Side-chain changes in a nanobody modelled against a TonB C-terminal domain-containing protein

The target is a TonB C-terminal domain-containing protein from Gammaproteobacteria, and the sequence used may be only one domain of it. Its site combines residues in β-strands with a loop region near the N-terminus. All structures and binding effects described here come from computation and are not experimental findings.

Target sequence: MRKLVSLSILSVFVMSCASLKPNETTQAFAEEPIRYIDLTADSKMDLIERYWVVIKSADPKYPVDAARRGLSGCVDFIVAIDSNGTLSGFKIKKSYPEGVFDKSAAAALNRWKWSASKDNIENTPVLTTTQLNFMVSNSKNKAETEKQCDFSHI

Starting nanobody sequence: QVQLVESGGGLVQAGGSLRLSCAASGYTDSIYFMGWFRQAPGKEREGVAAMDTGDGQPLYADSVKGRFTISRDKGKNTVYLQMDSLKPEDTATYYCAASSWQGLFGPLDQWGQGTQVTVSS

Here is the predicted structure of the unmutated complex.
């Protein structure tokens, strides 16, 4: 019995004795809005290390049509890291070529995990940025990709 | 900027019904999630019902499931909360909220002013 319990309940009820957190799922949905520290400004990008460290990153699948067309590119995200070190939400800040890599990049990003840094005793939620890059050999748009994606900028 | 305006609150007898509306205006193309929250005096704000702006299934708090129905009018950027079989414990200020974040329950970054629902015995 594994219903799609995507109701207002975010907790998963497990048949094992994970036990019964009878209202934890409803409580998660009902809690006050989380306050995030905003580290998305360029002057703040180095501060992410004081809060969260990536412990699992997933490589995106290369879109088949983009590979056939010889397209390279990138997707810049603003990401919300919650107090559990998981992605709670994201925005696409910029993507090049527009729309080409967005779904693949987002699917990979949803599998990322963070661990709290030593100084982040409170597990403080943050907003930060990250870029996922897509490079193919013999790129037909290499010069424009380097211009738009600025691979030295992370 | 997005603005959210609630309407439809009022006083109703237990067992009665109300329909709340939330109209979104402004830069609405970036709204991915809209929902209803409520706060009774002396209590924390809690989620009631929500839906994404795509084809996702609605979400409900257990306390309202089967009694409340959320729906959306795509053409008017409006969500509704049909509240049936109302109980005195449903008495609260009801708030519309929206998120411009993709993903599960990202930051809620837009809130309406609230509309009062009072359910008398």
């Amino acid at each position: 019995m594994r219903k799609l319990v995507s109701l207002s309940i975010l907790s998963v009820f497990v048949m094992s004795c994970a036990s019964l957190k009878p209202n934890e799922t409803t409580q998660a949905f009902a809690e006050e809005p989380i306050r995030y520290i905003d580290l998305t400004a360029d002057s703040k990008m180095d501060l992410i290390e004081r809060y969260w460290v990536v412990i699992k990153s997933a490589d995106p699948k290369y879109p088949v049509d983009a590979a056939r067309r010889g397209l390279s590119g990138c997707v810049d995200f603003i990401v919300a890291i919650d107090s559990n070190g998981t992605l709670s939400g994201f925005k696409i800040k910029k993507s090049y070529p527009e729309g080409v890599f967005d779904k693949s990049a987002a699917a990979a990003l949803n599998r990322w995990k963070w661990s709290a840094s030593k100084d982040n005793i409170e597990n403080t939620p943050v907003l930060t940025t990250t870029q996922l890059n897509f490079m193919v050999s013999n790129s037909k748009n290499k010069a424009e990709t380097e211009k738009q994606c600025d691979f030295s900028h992370i | 900027q997005v603005q959210l305006v609630e309407s439809g609150g009022g006083l109703v007898q237990a067992g009665g019904s109300l329909r709340l509306s939330c109209a979104a205006s402004g830069y609405t193309d970036s709204i991915y999630f809209m929902g209803w929250f409520r706060q009774a005096p002396g209590k924390e704000r809690e989620g009631v019902a929500a839906m994404d702006t795509g084809d996702g299934q609605p979400l409900y708090a257990d306390s309202v499931k089967g009694r409340f129905t959320i729906s959306r009018d795509k053409g008017k950027n409006t969500v509704y909360l049909q509240m049936d079989s109302l109980k005195p414990e449903d008495t609260a200020t009801y708030y519309c909220a929206a998120s411009s974040w993709q993903g599960l329950f990202g930051p809620l970054d837009q809130w309406g002013q609230g509309t009062q629902v009072t359910v008398s015995s």

Both chains are numbered sequentially, without an antibody numbering scheme, and residues belong to the nanobody unless marked as the target's. In the starting model, CDR3 makes backbone hydrogen bonds to target S88 and F90, while its W101 lies against the strands around target I78. Each variant is made from the current lead, the best design so far, and compared with it.

The first variant combines W101F and Q102Y in CDR3 and is expected to be a stronger binder than the start. The smaller F101 ring keeps target I78, F90, K91 and L127 but gives up V79, A80 and G89. Y102, like the glutamine, rests on target F90 and shares a backbone hydrogen bond with it. The pose shifts, adding a hydrogen bond from the F105 backbone to target Y36 and losing the salt bridge between D109 and target K91. Aromatic rings plausibly suit this largely nonpolar surface, though neither change can be credited alone. Both are carried forward.

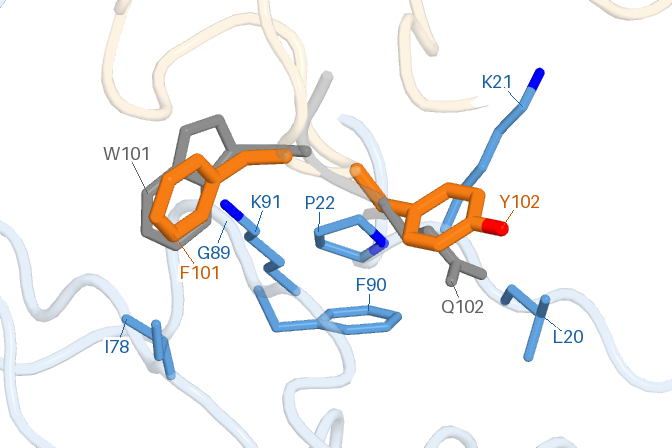
W101F and Q102Y near target I78, F90 and K91, with old side chains in gray, new ones in orange and target residues in blue. Here and below, any dashes link polar atoms that lie close in one sampled model; the text goes by what most predictions agree on, which may be fewer bonds.

G103P with F105V, both in CDR3, is predicted to impair binding severely. In the current lead, G103 grazes target S88 and G89, and F105 lies against target Q27. The variant cannot be placed reliably on the target. Proline may constrain the loop and valine offers less packing surface, but their effects are not separated.

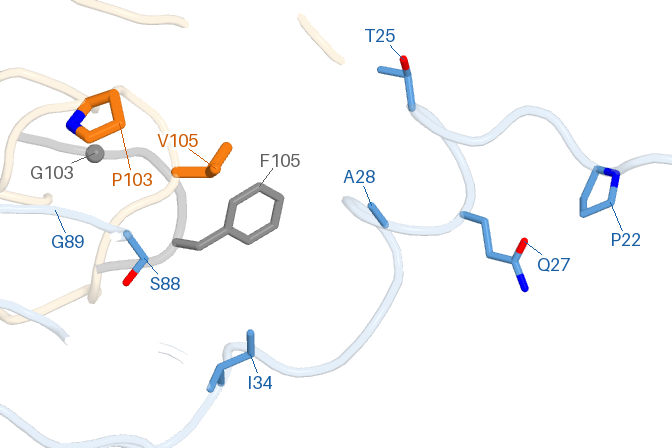
G103P and F105V among target Q27, A28, S88 and G89.

Adding a hydroxyl to each of two CDR3 rings, through F101Y and F105Y, is expected to leave affinity about the same. Y101 keeps target I78, F90 and K91 but loses L127. Y105 trades target Q27 for A28, F29 and I34, and hydrogen bonds to the A28 backbone. Gains and losses may cancel, and the current lead is retained.

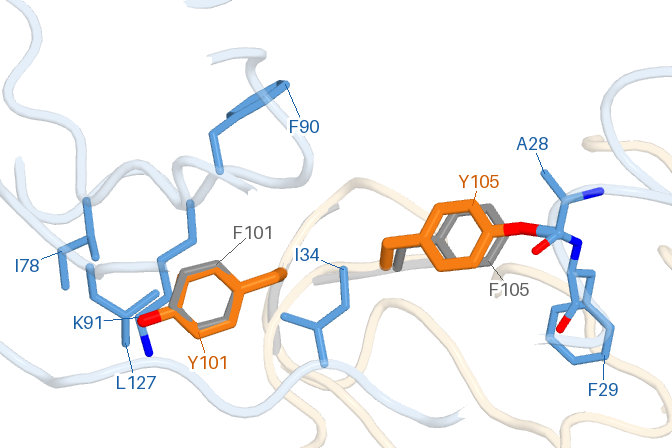
F101Y and F105Y with target A28, F29, I34, I78 and F90.

The L108S variant, altered late in CDR3, is expected to be a far weaker binder. Leucine sits against target P33, whereas the serine version finds no dependable binding position. A short polar side chain probably cannot replace leucine's hydrophobic contact with the proline ring.

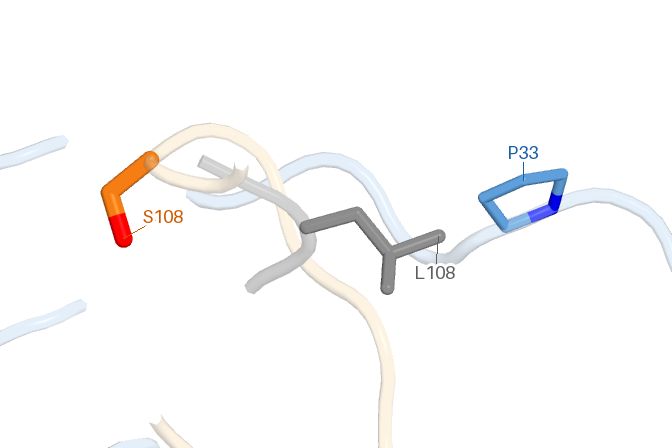
L108S beside target P33, with the variant overlaid on the earlier pose.

Together, D52Y in CDR2 and G103N in CDR3 are expected to reduce affinity sharply. D52 has no consistent target partner at this stage, and G103 only brushes target S88 and G89. The variant's placement is too uncertain to show new contacts. Added bulk at either position could be responsible.

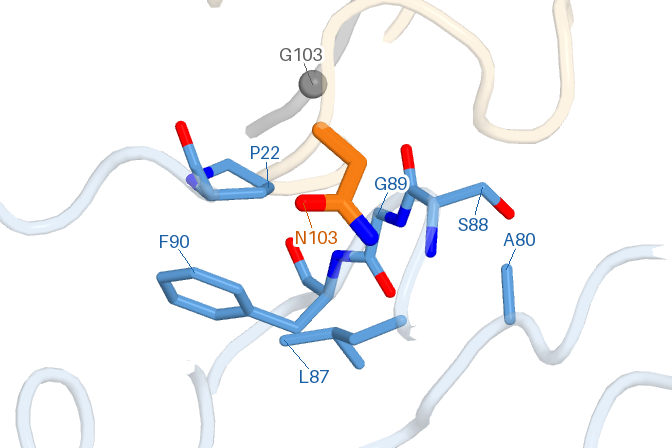
G103N near target S88, G89 and F90, overlaid on the earlier pose.

Pairing D52N with the CDR3 change P107R is predicted to impair binding. N52 gains a hydrogen bond to the backbone of target N23, but where proline lay against target Y36 and L127, arginine scarcely reaches L127. The pose moves: Y27 picks up target E98 and D102, while framework F37 leaves target P33. A flexible, charged side chain may be a poor substitute for proline on this hydrophobic patch, although the aspartate is also gone.

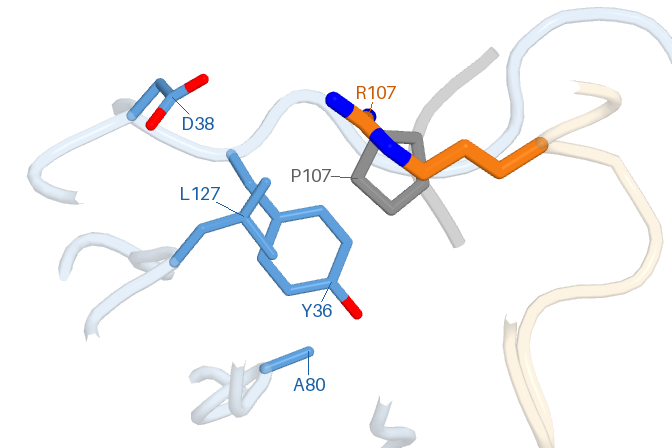
P107R with target Y36, D38, A80 and L127.

A variant carrying G103S and P107W is expected to bind much more weakly. It replaces both the glycine next to target S88 and the proline on target Y36 and L127, and no trustworthy complex emerges. Both new residues are larger and have different backbone preferences, so either could disturb the path of CDR3.

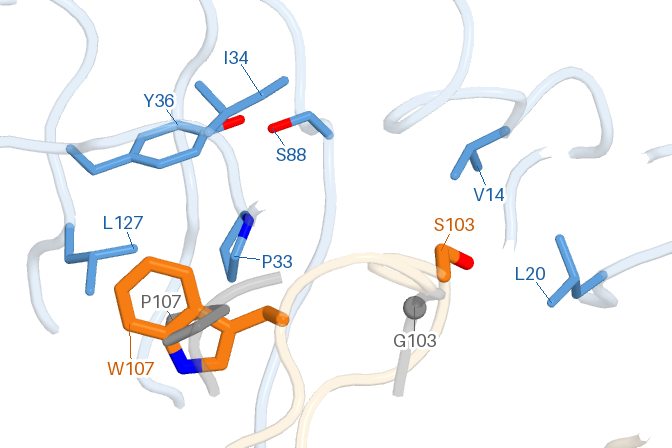
G103S and P107W near target Y36, S88 and L127.

For F101D, the prediction is a large loss of affinity. The phenyl ring had covered target I78, F90, K91 and L127, and with aspartate the binding position is unresolved. Although the nearby lysine might seem to invite an acid, this spot appears to need a broad nonpolar surface, where burying a carboxylate would be costly.

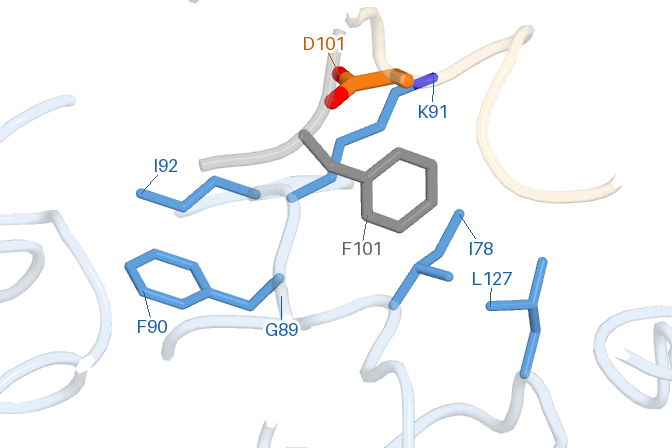
F101D among target I78, F90, K91 and L127, overlaid on the earlier pose.

Y102E and F105Y together give what is expected to be a weaker binder. E102 preserves the packing and backbone hydrogen bond with target F90. Y105 moves from target Q27 to T25 and loses the hydrogen bond to Y36. The salt bridge from D109 to target K91 returns, yet does not rescue the variant. Glutamate may suit target F90 less well than an aromatic ring does, but the change at 105 could also contribute.

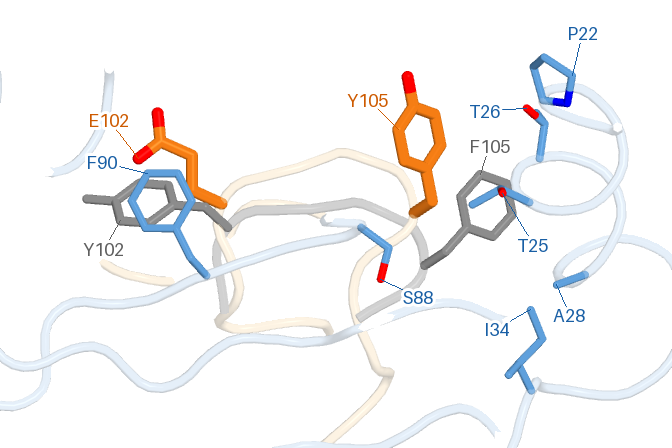
Y102E and F105Y with target P22, T25, A28 and F90.

Combining G103I with L108T is predicted to impair binding greatly. No reliable pose remains in which to follow the contacts with target S88, G89 and P33. Threonine, like serine earlier, is shorter and more polar than leucine, while isoleucine puts a branched side chain where there was none. Either could account for the result.

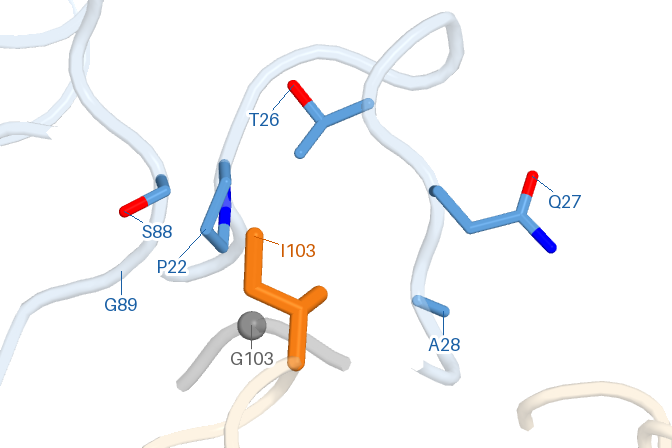
G103I near target P22, S88 and G89.

The adjacent CDR3 changes S100Y and F101V are expected to reduce affinity substantially. They remove the serine that hydrogen bonds to target K91 and the ring that spans target I78, F90 and L127. The model settles on no convincing arrangement, suggesting that a ring at 100 does not stand in for one at 101.

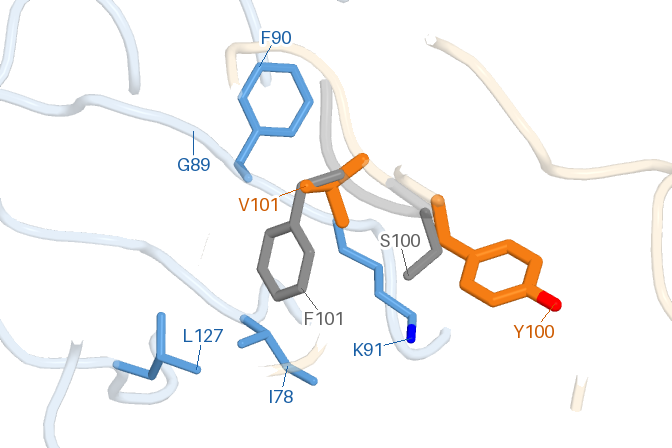
S100Y and F101V by target I78, F90 and K91, overlaid on the earlier pose.

With Y32K in CDR1, the nanobody is expected to be a much stronger binder. Neither tyrosine nor lysine makes a lasting target contact here. Elsewhere, D55 in CDR2 gains a salt bridge with target K21, and S100 no longer packs against target K91. The effect may be indirect, through the positioning of neighbouring loops, but the contacts do not establish a cause. This variant becomes the current lead.

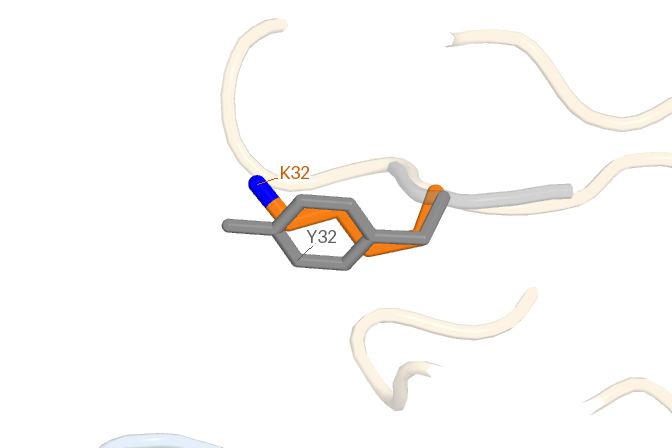
Y32K, with no target residue close enough to be drawn.

Y102Q, which restores the starting residue, is next combined with F105Y, and the pair is predicted to impair binding. In the current lead, Y102 reaches target L20 as well as F90, and F105 lies along target Q27, A28 and F29. Glutamine loses L20, and Y105 keeps only its backbone hydrogen bond to target Y36. Reduced packing against the target's N-terminal loop region is a plausible cause, with neither change isolated.

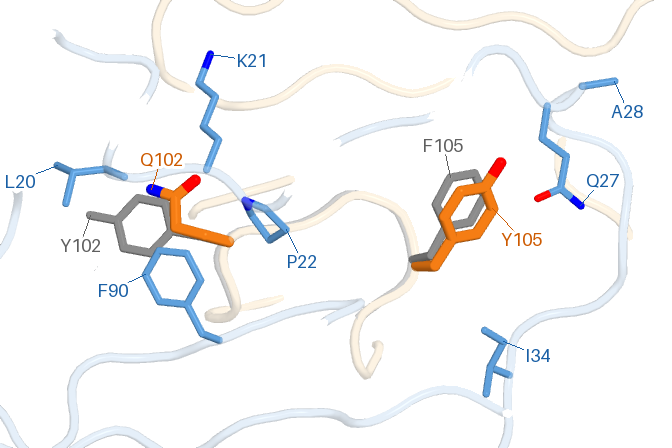
Y102Q and F105Y with target L20, Q27, A28 and F90.

On its own, P107F is expected to reduce affinity markedly. Phenylalanine retains target L127 but loses Y36, and the neighbouring G106 loses its backbone hydrogen bond with target S88. This suggests that proline helps shape the loop in a way that a larger hydrophobic ring cannot.

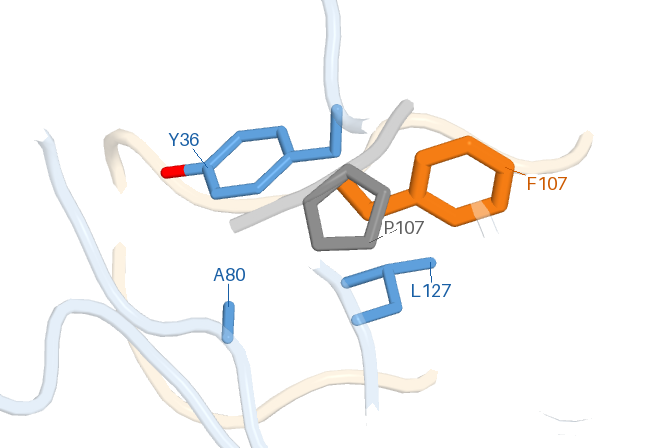
P107F beside target Y36, A80 and L127.

The single change G103P is predicted to impair binding heavily. Proline skims target S88 and G89 much as glycine did, but the pose shifts. D52 and D55 lose their salt bridges with target K21, and framework A61 leaves target A30. New contacts, including a salt bridge from D109 to target K91, do not compensate. Glycine probably permits a backbone shape that lets CDR2 and CDR3 engage together.

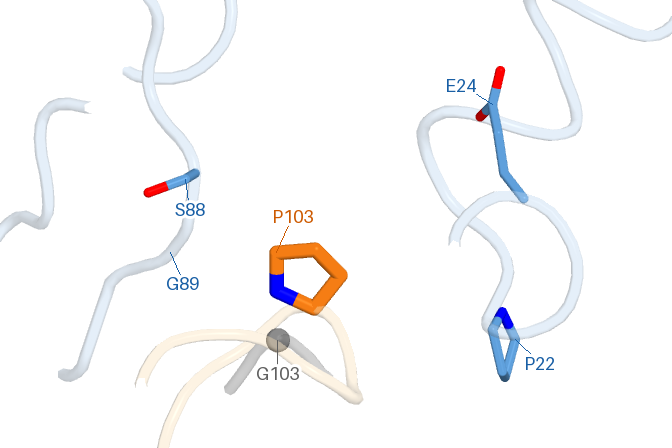
G103P with target P22, E24, S88 and G89.

F101I yields what is expected to be a much weaker binder. The ring's contacts with target I78, F90, K91 and L127 give way to a complex that cannot be modelled with confidence. Because isoleucine is also hydrophobic, the flat shape and reach of an aromatic ring seem to matter, consistent with the tyrosine and valine variants.

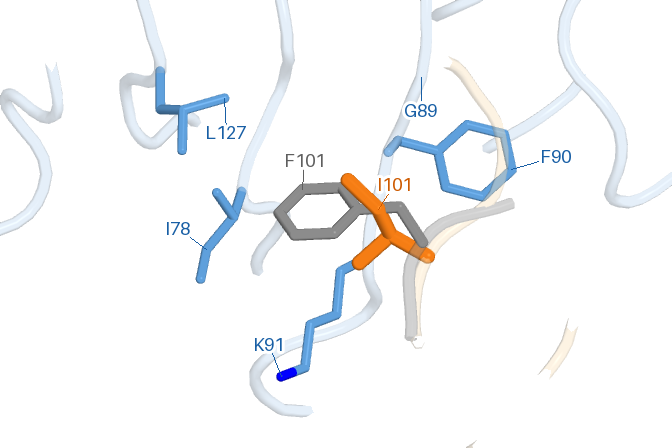
F101I among target I78, F90, K91 and L127, overlaid on the earlier pose.

D29S in CDR1 together with L104Y in CDR3 is expected to enhance affinity. Position 29 has no regular target contact before or after. Y104 lightly touches target F29, whereas leucine had no steady partner. Framework G47 gains a backbone hydrogen bond with that same target residue, and S100 again packs against target K91. The target loop may be better seated, but the benefit cannot be assigned to either change. Both enter the current lead.

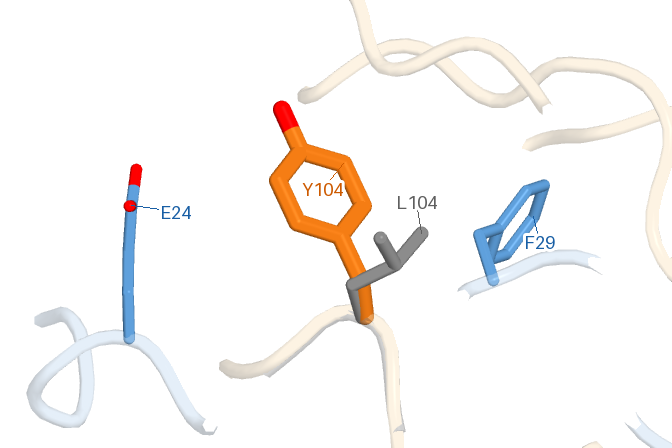
L104Y near target E24 and F29.

The P107L variant is expected to lose much of the current lead's affinity. Leucine keeps target Y36 and reaches A80 and G89, but leaves L127. Y104 gains contacts with target I34 and S88, while F37 and G47 lose their hold on target F29 and D52 no longer packs against target K21. As with phenylalanine, replacing proline appears to disturb interactions beyond the changed residue.

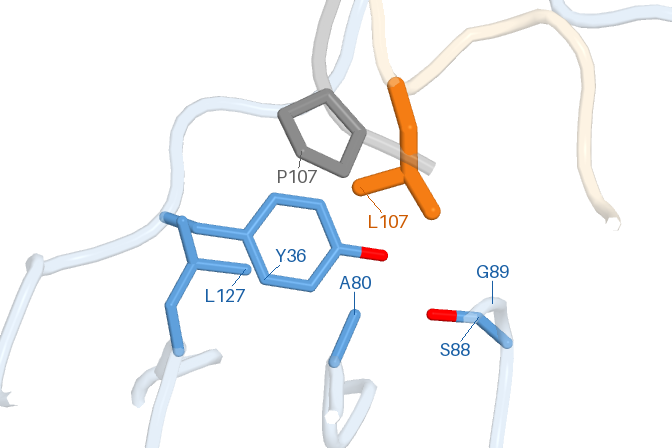
P107L with target Y36, A80, G89 and L127.

The best design overall carries D29S, Y32K, W101F, Q102Y and L104Y. Its interface is modelled with confidence, and it is expected to be a far stronger binder than the start.

Final nanobody sequence: QVQLVESGGGLVQAGGSLRLSCAASGYTSSIKFMGWFRQAPGKEREGVAAMDTGDGQPLYADSVKGRFTISRDKGKNTVYLQMDSLKPEDTATYYCAASSFYGYFGPLDQWGQGTQVTVSS

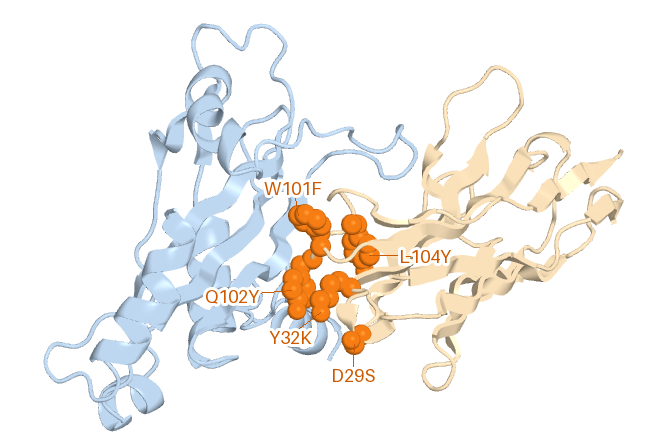
The whole final complex, with the target in pale blue, the nanobody in pale orange and side chains that differ from the start as orange spheres.

Against this target, the predictions favor a CDR3 that joins the strands through backbone hydrogen bonds, from Y102 to target F90 and from G106 to target S88, with nonpolar side chains packed around them. Position 101 calls for an aromatic ring over target I78, F90, K91 and L127, beside a serine at 100 that hydrogen bonds to the lysine. Glycine is preferred at 103, proline at 107 against target Y36 and L127, and leucine at 108 against target P33. Tyrosine at 102 and phenylalanine at 105 reach the target's N-terminal loop region, though the evidence for them comes from paired changes.

Outside CDR3, the favored design holds target F29 with F37, G47, A50 and L59, and meets target K21 with the acidic D52 and D55. Lysine is preferred to tyrosine at 32 despite making no steady contact, and S29 and Y104 are supported as a pair. The predictions argue against acidic or branched aliphatic residues at 101, small polar residues at 108, and replacing G103 or P107, even when the replacement brings new contacts.